The target is Cas2 from Thermosipho, a CRISPR-associated endoribonuclease. The site is a face of its beta strands and the adjoining loops, where aromatic and aliphatic side chains lie alongside polar and charged ones.

Target sequence: MRSIKYILVVYDVNEKRINKVHKVLKKYIIWQQNSTFEGNVTQANIKRMIYELNKKINSKEDSILIYFFNSKTVIRKEVDGIEKWNVSSNFI

The binder is a nanobody of 116 residues, starting from this sequence: QLQLVESGGGLVQAGGSLRLSCTASGSTLFMGWFRQGPGKEREFVAVIIWVSGTTYYVDSVKGRFTISRDNAKNTLYLQMNSLKSEDTAVYYCAAVGPRRNGDWYWGKGTRVTVSS

Modelled complex:
């Protein structure tokens, strides 16, 4: 059985790159307000989404956070391949 | 700085009900409830994603607790029904603010005691 996660994606991306990031996110999840997207996504598609996002961002300037929700916990992950903030997450 | 103020805790007999409230001083990305029972670590109870209204609950409270919000008042609620002694804890309101730095905010907590 495929693992489905509900995610909330929050981004702070340079305006030069924002449209490219939006195009990736729209393929997988639903735009909300306040620079956020959310929805149900399979684990496989989360991996694909993260891979595509990493190609579109500048890790020195851009920030993309993914919150994962389930019946046990809330988990936060930063996309740029650097987990520089995950040790400060109070939910993991 | 986002402030969270909880209310509604108290002493109640098993099988009873309580409603917790938490008012936020500003906008949030999501808000939720955590609890810490005697001698235990703080554990997740429920969360609501503010814009969408999507909710999640820990398995032990599903069907008994309902999380909800009033957007106009920036207020989070937890309706707790069919309370059990194991629900005894200090209940904390928690939120992530609108800044994308991921800052967590916590209330001071409200005590719920369920007597058998």
């Amino acid at each position: 059985m495929r693992s489905i996660k509900y995610i909330l994606v929050v981004y702070d991306v340079n305006e030069k790159r924002i449209n490219k990031v939006h195009k990736v996110l729209k393929k997988y999840i639903i735009w909300q307000q306040n620079s956020t997207f959310e929805g149900n996504v399979t684990q496989a598609n989360i991996k694909r989404m993260i891979y595509e996002l990493n190609k579109k961002i500048n890790s020195k300037e851009d920030s993309i956070l993914i919150y994962f929700f389930n019946s046990k916990t809330v988990i936060r992950k930063e996309v740029d391949g650097i987990e520089k903030w995950n040790v400060s997450s109070n939910f993991i | 700085q986002l402030q969270l103020v909880e209310s509604g805790g108290g002493l109640v007999q098993a099988g009873g009900s309580l409603r917790l409230s938490c008012t936020a001083s500003g906008s949030t990305l999501f808000m939720g409830w955590f609890r810490q029972g005697p001698g235990k670590e703080r554990e997740f109870v429920a969360v609501i994603i503010w814009v969408s209204g999507t909710t999640y609950y820990v398995d032990s409270v599903k069907g008994r607790f309902t999380i909800s919000r009033d957007n106009a008042k920036n207020t989070l609620y937890l309706q707790m029904n069919s309370l059990k002694s194991e629900d005894t804890a200090v209940y904390y309101c928690a939120a992530v603010g609108p800044r994308r730095n991921g800052d967590w905010y916590w209330g001071k907590g409200t005590r719920v005691t369920v007597s058998s």

Numbering runs sequentially along each chain and follows no antibody scheme. All structures and outcomes come from comparing computed models, and none is measured. Each variant is made from the current lead, initially the starting design, and judged against it.

In your opinion, does N101S in CDR3 push predicted affinity up or down?

Prediction: Neither direction, it seems. Asparagine only grazes target R76, whereas serine makes a backbone hydrogen bond to it, and binder W106 gains contact with target I92. These additions bring no clear advantage, so N101 stays.

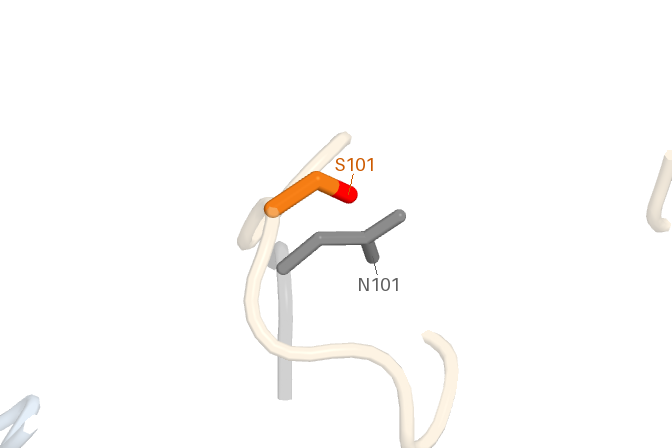
N101S, with the old side chain gray and the new one orange; target residues, blue in the close-ups, are too distant to be drawn here. Here and below, any dashes link polar atoms that lie close in one sampled model; the text counts only contacts that most of the models share.

Does L29M in CDR1 compromise predicted binding relative to the current lead?

Prediction: Yes, it does. Leucine rests against target V10, while the methionine variant cannot be placed reliably. A branched side chain may suit this small hydrophobic contact better than a longer, more flexible one.

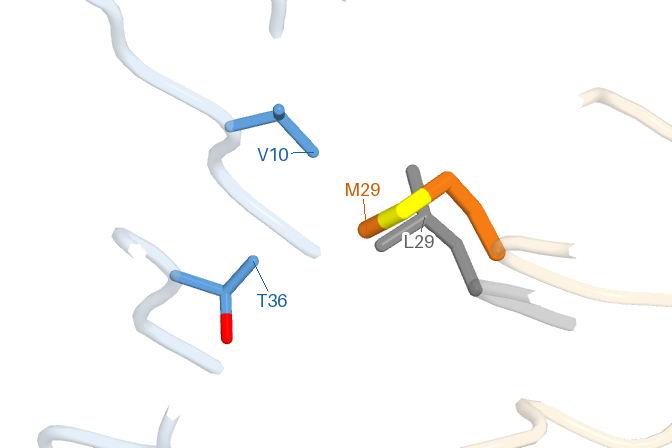
L29M with target V10 and T36.

What is your call on N101L: keep, cut, or indifferent?

Prediction: Indifferent; modelled binding is flat. Like serine, leucine replaces a glancing contact with a backbone hydrogen bond to target R76. Such different residues faring alike suggests that this side chain matters little.

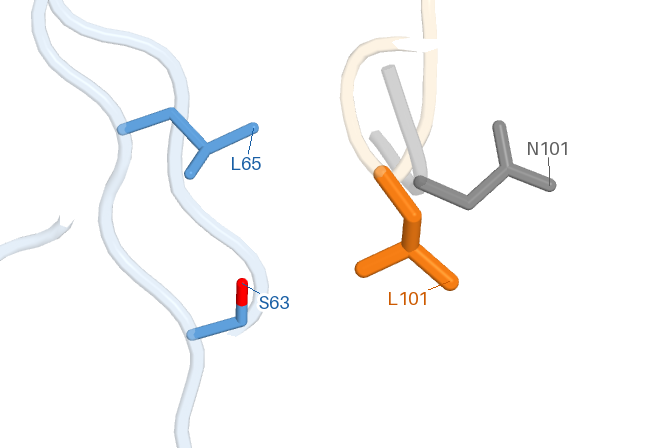
N101L with target S63 and L65.

With I49R in CDR2 and G102D in CDR3, is predicted binding increased, decreased, or unchanged?

Prediction: Greatly decreased. In the lead, I49 lies against target Y6 and F69, and G102 makes a backbone hydrogen bond to target R76. The variant has no dependable pose. A charge in the aromatic patch could be costly, as could losing glycine's flexibility, but the two effects cannot be separated.

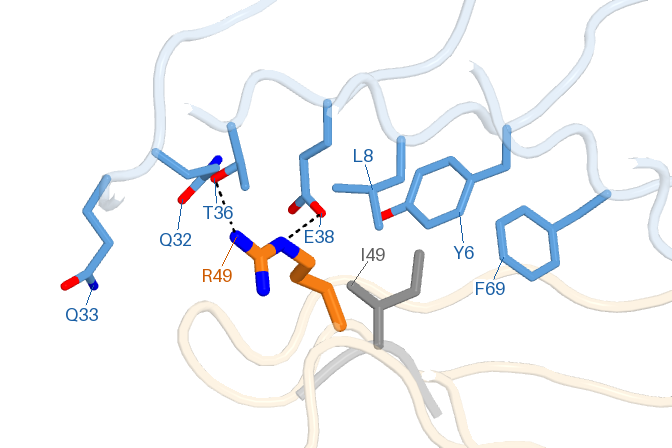
I49R amid target residues including Y6, L8, E38 and F69.

Does S52H in CDR2 hurt or help modelled binding?

Prediction: It hurts. Serine hydrogen bonds to target E38, and with histidine the binding arrangement becomes uncertain. The ring may be unable to reproduce the short reach of the hydroxyl.

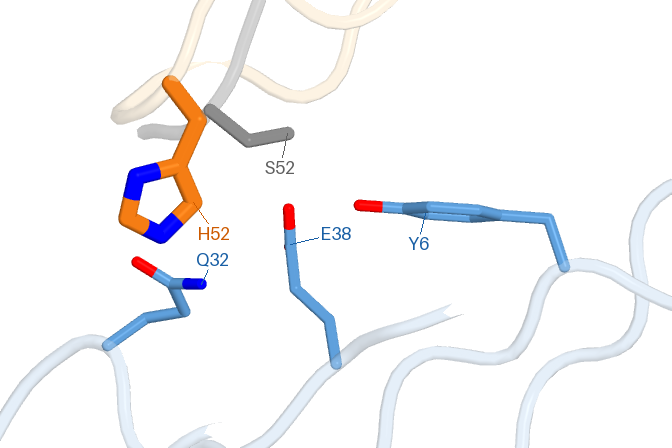
S52H with target Y6, Q32 and E38.

Would you expect S52G to move affinity up or down?

Prediction: Down. Glycine has no hydroxyl to offer target E38, and again no reliable pose emerges. Since both a larger and a smaller residue lose ground, serine's hydrogen bond probably matters in itself.

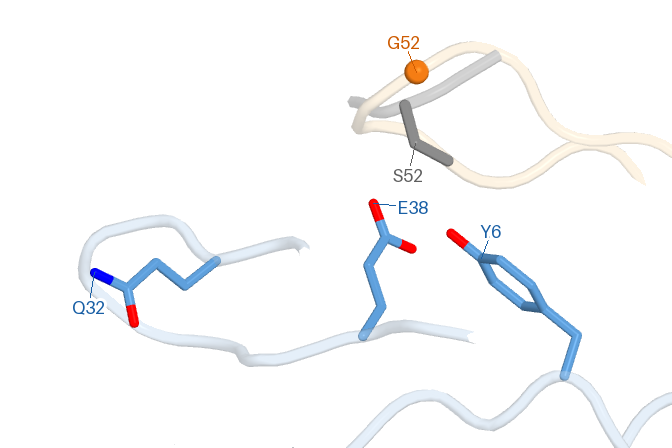
S52G with target Y6, Q32 and E38.

Does W104P in CDR3 compromise predicted binding?

Prediction: No, it is an improvement, and this variant becomes the current lead. Tryptophan touches target N90 and F91, and proline keeps only F91. However, binder D103 gains a salt bridge to target R76, binder G102 a backbone hydrogen bond to target Y67, and binder F44 a contact with target S71. Proline restricts the backbone and may hold the loop in a shape that lets its neighbours engage.

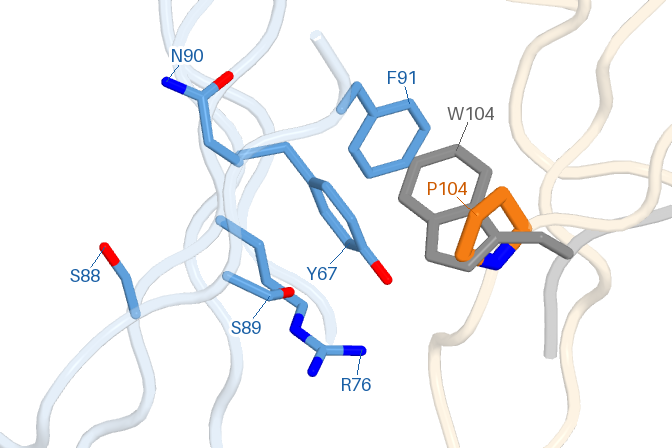
W104P with target residues including Y67, R76, N90 and F91.

Keep, cut, or indifferent: how would you call I49V together with P104Y?

Prediction: Cut; modelled binding worsens sharply. Valine, one carbon smaller than isoleucine, retains target F69 but loses Y6. Tyrosine trades proline's contact with target F91 for Y67 and R76. Binder W106 picks up target F91, while binder G102 loses its bond to target Y67. Thinner packing, a rearranged CDR3 or both could be responsible.

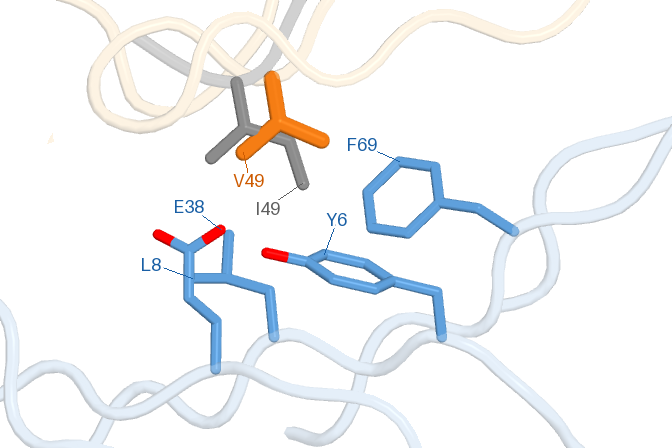
I49V with target Y6, L8, E38 and F69.

Would you classify predicted binding after I49P as increased, decreased, or unchanged?

Prediction: Decreased by a wide margin. Isoleucine covers target Y6 and F69, whereas the proline variant has no trustworthy placement. Proline has less reach and lacks a backbone NH, so it may disturb both the packing and the shape of CDR2.

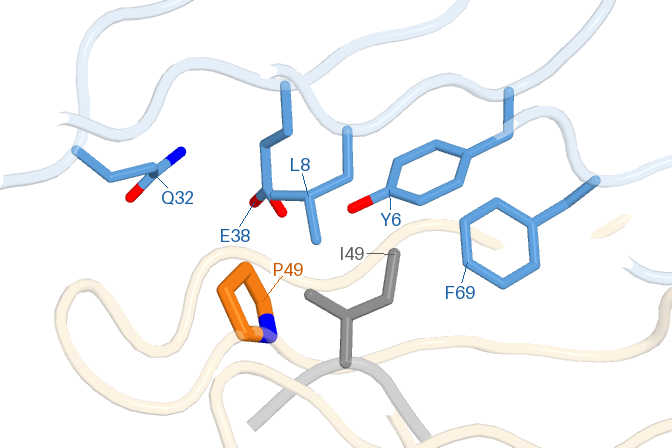
I49P with target residues including Y6, L8 and F69.

Does P98Y in CDR3 hurt or help predicted binding?

Prediction: It helps, and P98Y joins W104P in the current lead. Proline has no consistent target partner, while tyrosine lies against target N34. The benefit could come from this added surface or from freeing the backbone of proline's constraint.

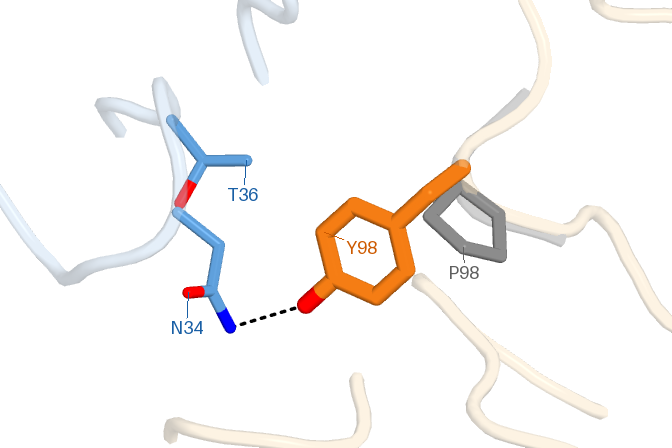
P98Y with target N34 and T36.

Which way do you think V47L, at the edge of CDR2, pushes modelled affinity?

Prediction: Far down. Both residues contact target F69, but with leucine, binder F44 loses target T73 and binder T54 loses the hydrogen bond it makes to target Y6 in the lead. The extra bulk may nudge closely fitted surfaces apart, even though the chemistry is conserved.

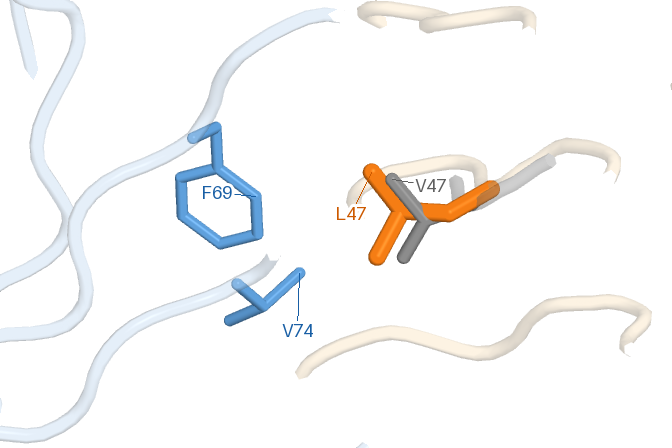
V47L with target F69 and V74.

Do F30L in CDR1 and V51S in CDR2 together compromise predicted binding?

Prediction: Yes, severely. Phenylalanine spans target L8, Y67, F69, V74 and F91, and leucine misses L8 and V74. Serine keeps valine's contact with target Q33. Binder D59 gains a hydrogen bond to target S71, while binder T54 loses its bond to target Y6. Poorer filling of the hydrophobic patch is a plausible cause, though neither mutation is tested alone.

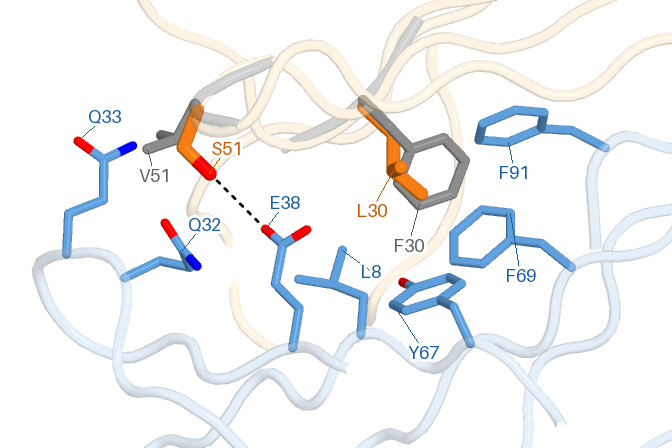
F30L and V51S with target residues including L8, Q33, Y67, F69 and F91.

Is R100Q in CDR3 one to keep, to cut, or to be indifferent about?

Prediction: Indifferent; computed binding holds level. Arginine forms a salt bridge with target D12, hydrogen bonds to the backbone of target E61 and touches target S63. Glutamine makes no lasting contact. Arginine's interactions may only just repay the cost of shedding water and ordering a long side chain. The lead retains R100.

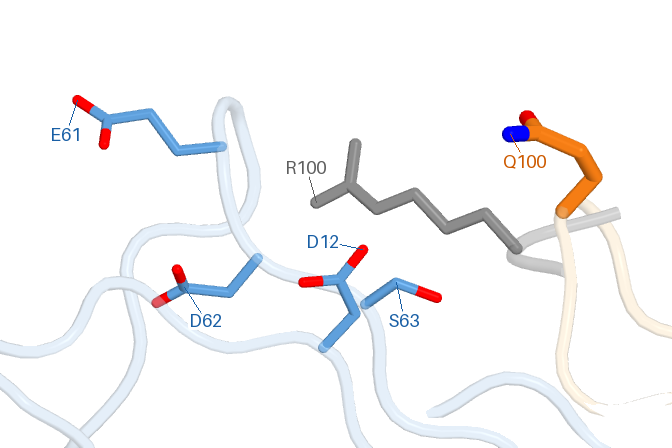
R100Q with target D12, E61, D62 and S63.

Do V51N and T54V, both in CDR2, leave predicted binding increased, decreased, or unchanged?

Prediction: Increased, and both enter the current lead. N51 keeps the contact with target Q33 and adds a hydrogen bond, as one amide can with another. V54 gives up threonine's hydrogen bond to target Y6 but still sits against it. Binder P104 gains target I92, and binder F44 loses target T73. Each new side chain plausibly suits its partner, but neither can take the credit alone.

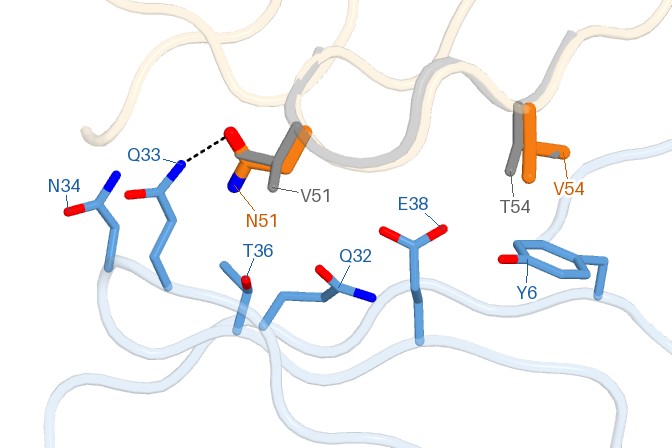
V51N and T54V with target residues including Y6, Q32 and Q33.

Would you say F30K hurts or helps modelled binding?

Prediction: It hurts badly. Phenylalanine nestles among target L8, Y67, F69, V74, F91 and I92. Lysine keeps only F91 and hydrogen bonds to the backbone of target K26 and N90, with the binder in a different pose. The hydrophobic patch probably cannot accommodate a charge in place of the ring.

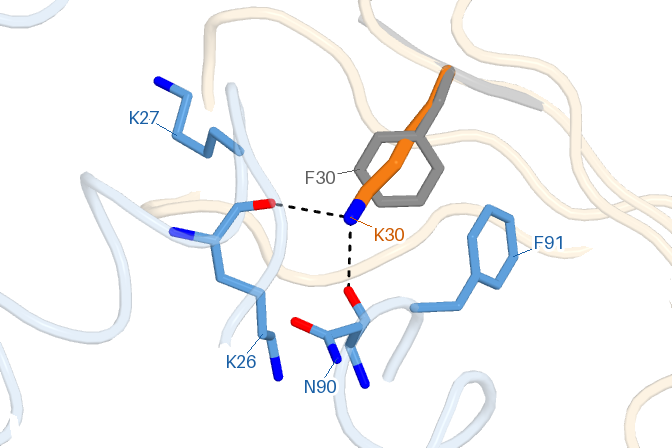
F30K, with the old binder laid onto the new pose, beside target K26, K27, N90 and F91.

In your view, does Y98H send predicted affinity up or down?

Prediction: Neither, it seems, and Y98 stays. Histidine does not maintain tyrosine's contact with target N34, while binder F44 regains target T73. This suggests that the earlier benefit at position 98 owes more to replacing proline than to touching N34.

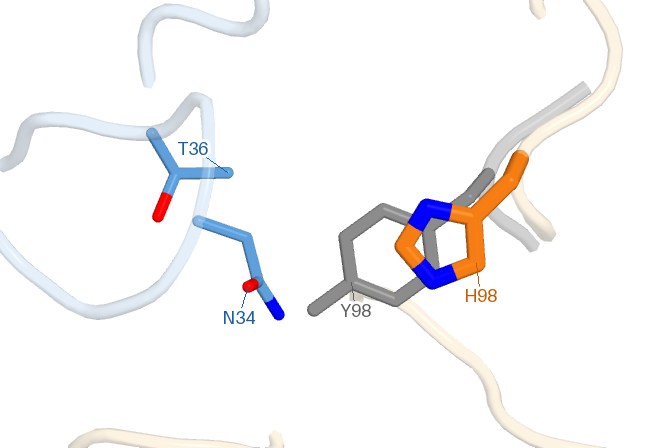
Y98H with target N34 and T36.

Does S52K compromise modelled binding relative to the current lead?

Prediction: Yes, heavily. Lysine might seem a natural partner for target E38, but it merely lies against Q32 and E38, with no salt bridge to replace serine's hydrogen bond. Binder F44 regains target T73 without making up the loss. Lysine is probably too long to put its charge where the hydroxyl sits.

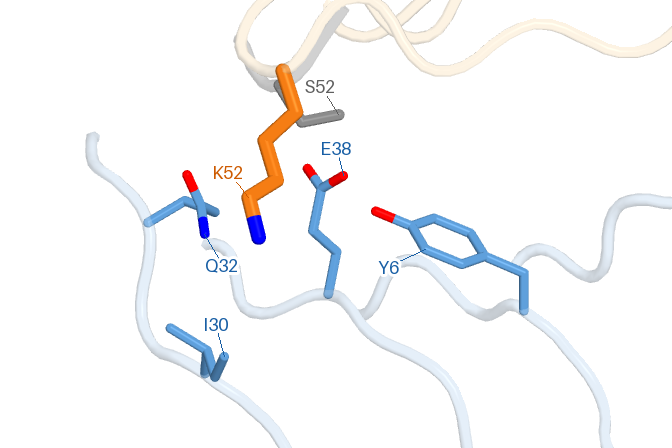
S52K with target Y6, I30, Q32 and E38.

What call would you make on R100S: keep, cut, or indifferent?

Prediction: Indifferent; expected binding is about the same, and R100 remains. Serine drops arginine's contacts with target D12, E61 and S63, while binder F44 picks up target T73. Together with the glutamine result, this implies that the salt bridge contributes little overall.

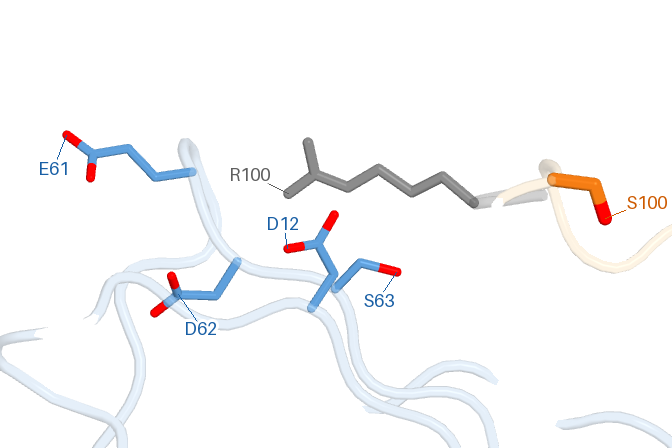
R100S with target D12, E61, D62 and S63.

After Y56L, just beyond CDR2, is predicted binding increased, decreased, or unchanged?

Prediction: Decreased. Tyrosine covers target Y6, F69 and N70, and leucine reaches only the first two. Binder R42 and F44 gain contacts with target I92 and V74 respectively, while binder P104 loses I92. A broad, flat ring seems to fit this surface better than a branched chain.

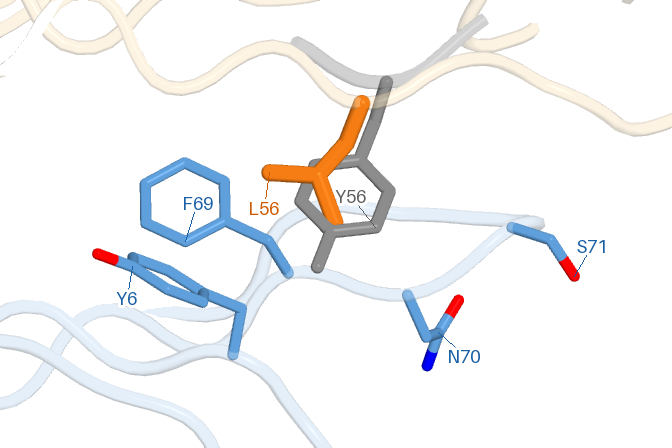
Y56L with target Y6, F69, N70 and S71.

The best design overall carries W104P, P98Y, V51N and T54V. It is predicted to bind far better than the start, and its interface is modelled with confidence.

Final sequence: QLQLVESGGGLVQAGGSLRLSCTASGSTLFMGWFRQGPGKEREFVAVIIWNSGVTYYVDSVKGRFTISRDNAKNTLYLQMNSLKSEDTAVYYCAAVGYRRNGDPYWGKGTRVTVSS

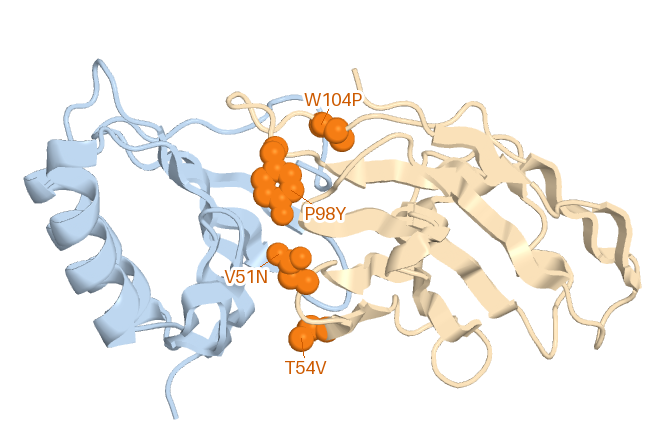
The whole final complex, with the target pale blue, the binder pale orange and the side chains that differ from the start as orange spheres.

Against this target, the predictions favor closely fitted hydrophobic side chains over target Y6, L8, Y67, F69, V74 and F91. On the binder, that means phenylalanine at 30, valine at 47, isoleucine at 49 and tyrosine at 56, with leucine at 29 against target V10. Shape appears to count as much as hydrophobicity, since even V47L is very costly.

Beside that patch, they favor short polar partners: serine at 52 for target E38, and asparagine at 51 for target Q33, the latter tested only together with valine at 54. In CDR3, they prefer proline at 104, which accompanies bonds from binder G102 and D103 to target Y67 and R76, and tyrosine or histidine over proline at 98. Binder positions 100 and 101 tolerate the substitutions tried. The changes to avoid are charges in the hydrophobic patch, proline at 49, extra bulk at 47, loss of the rings at 30 and 56, and replacement of the small hydroxyl side chain at 52.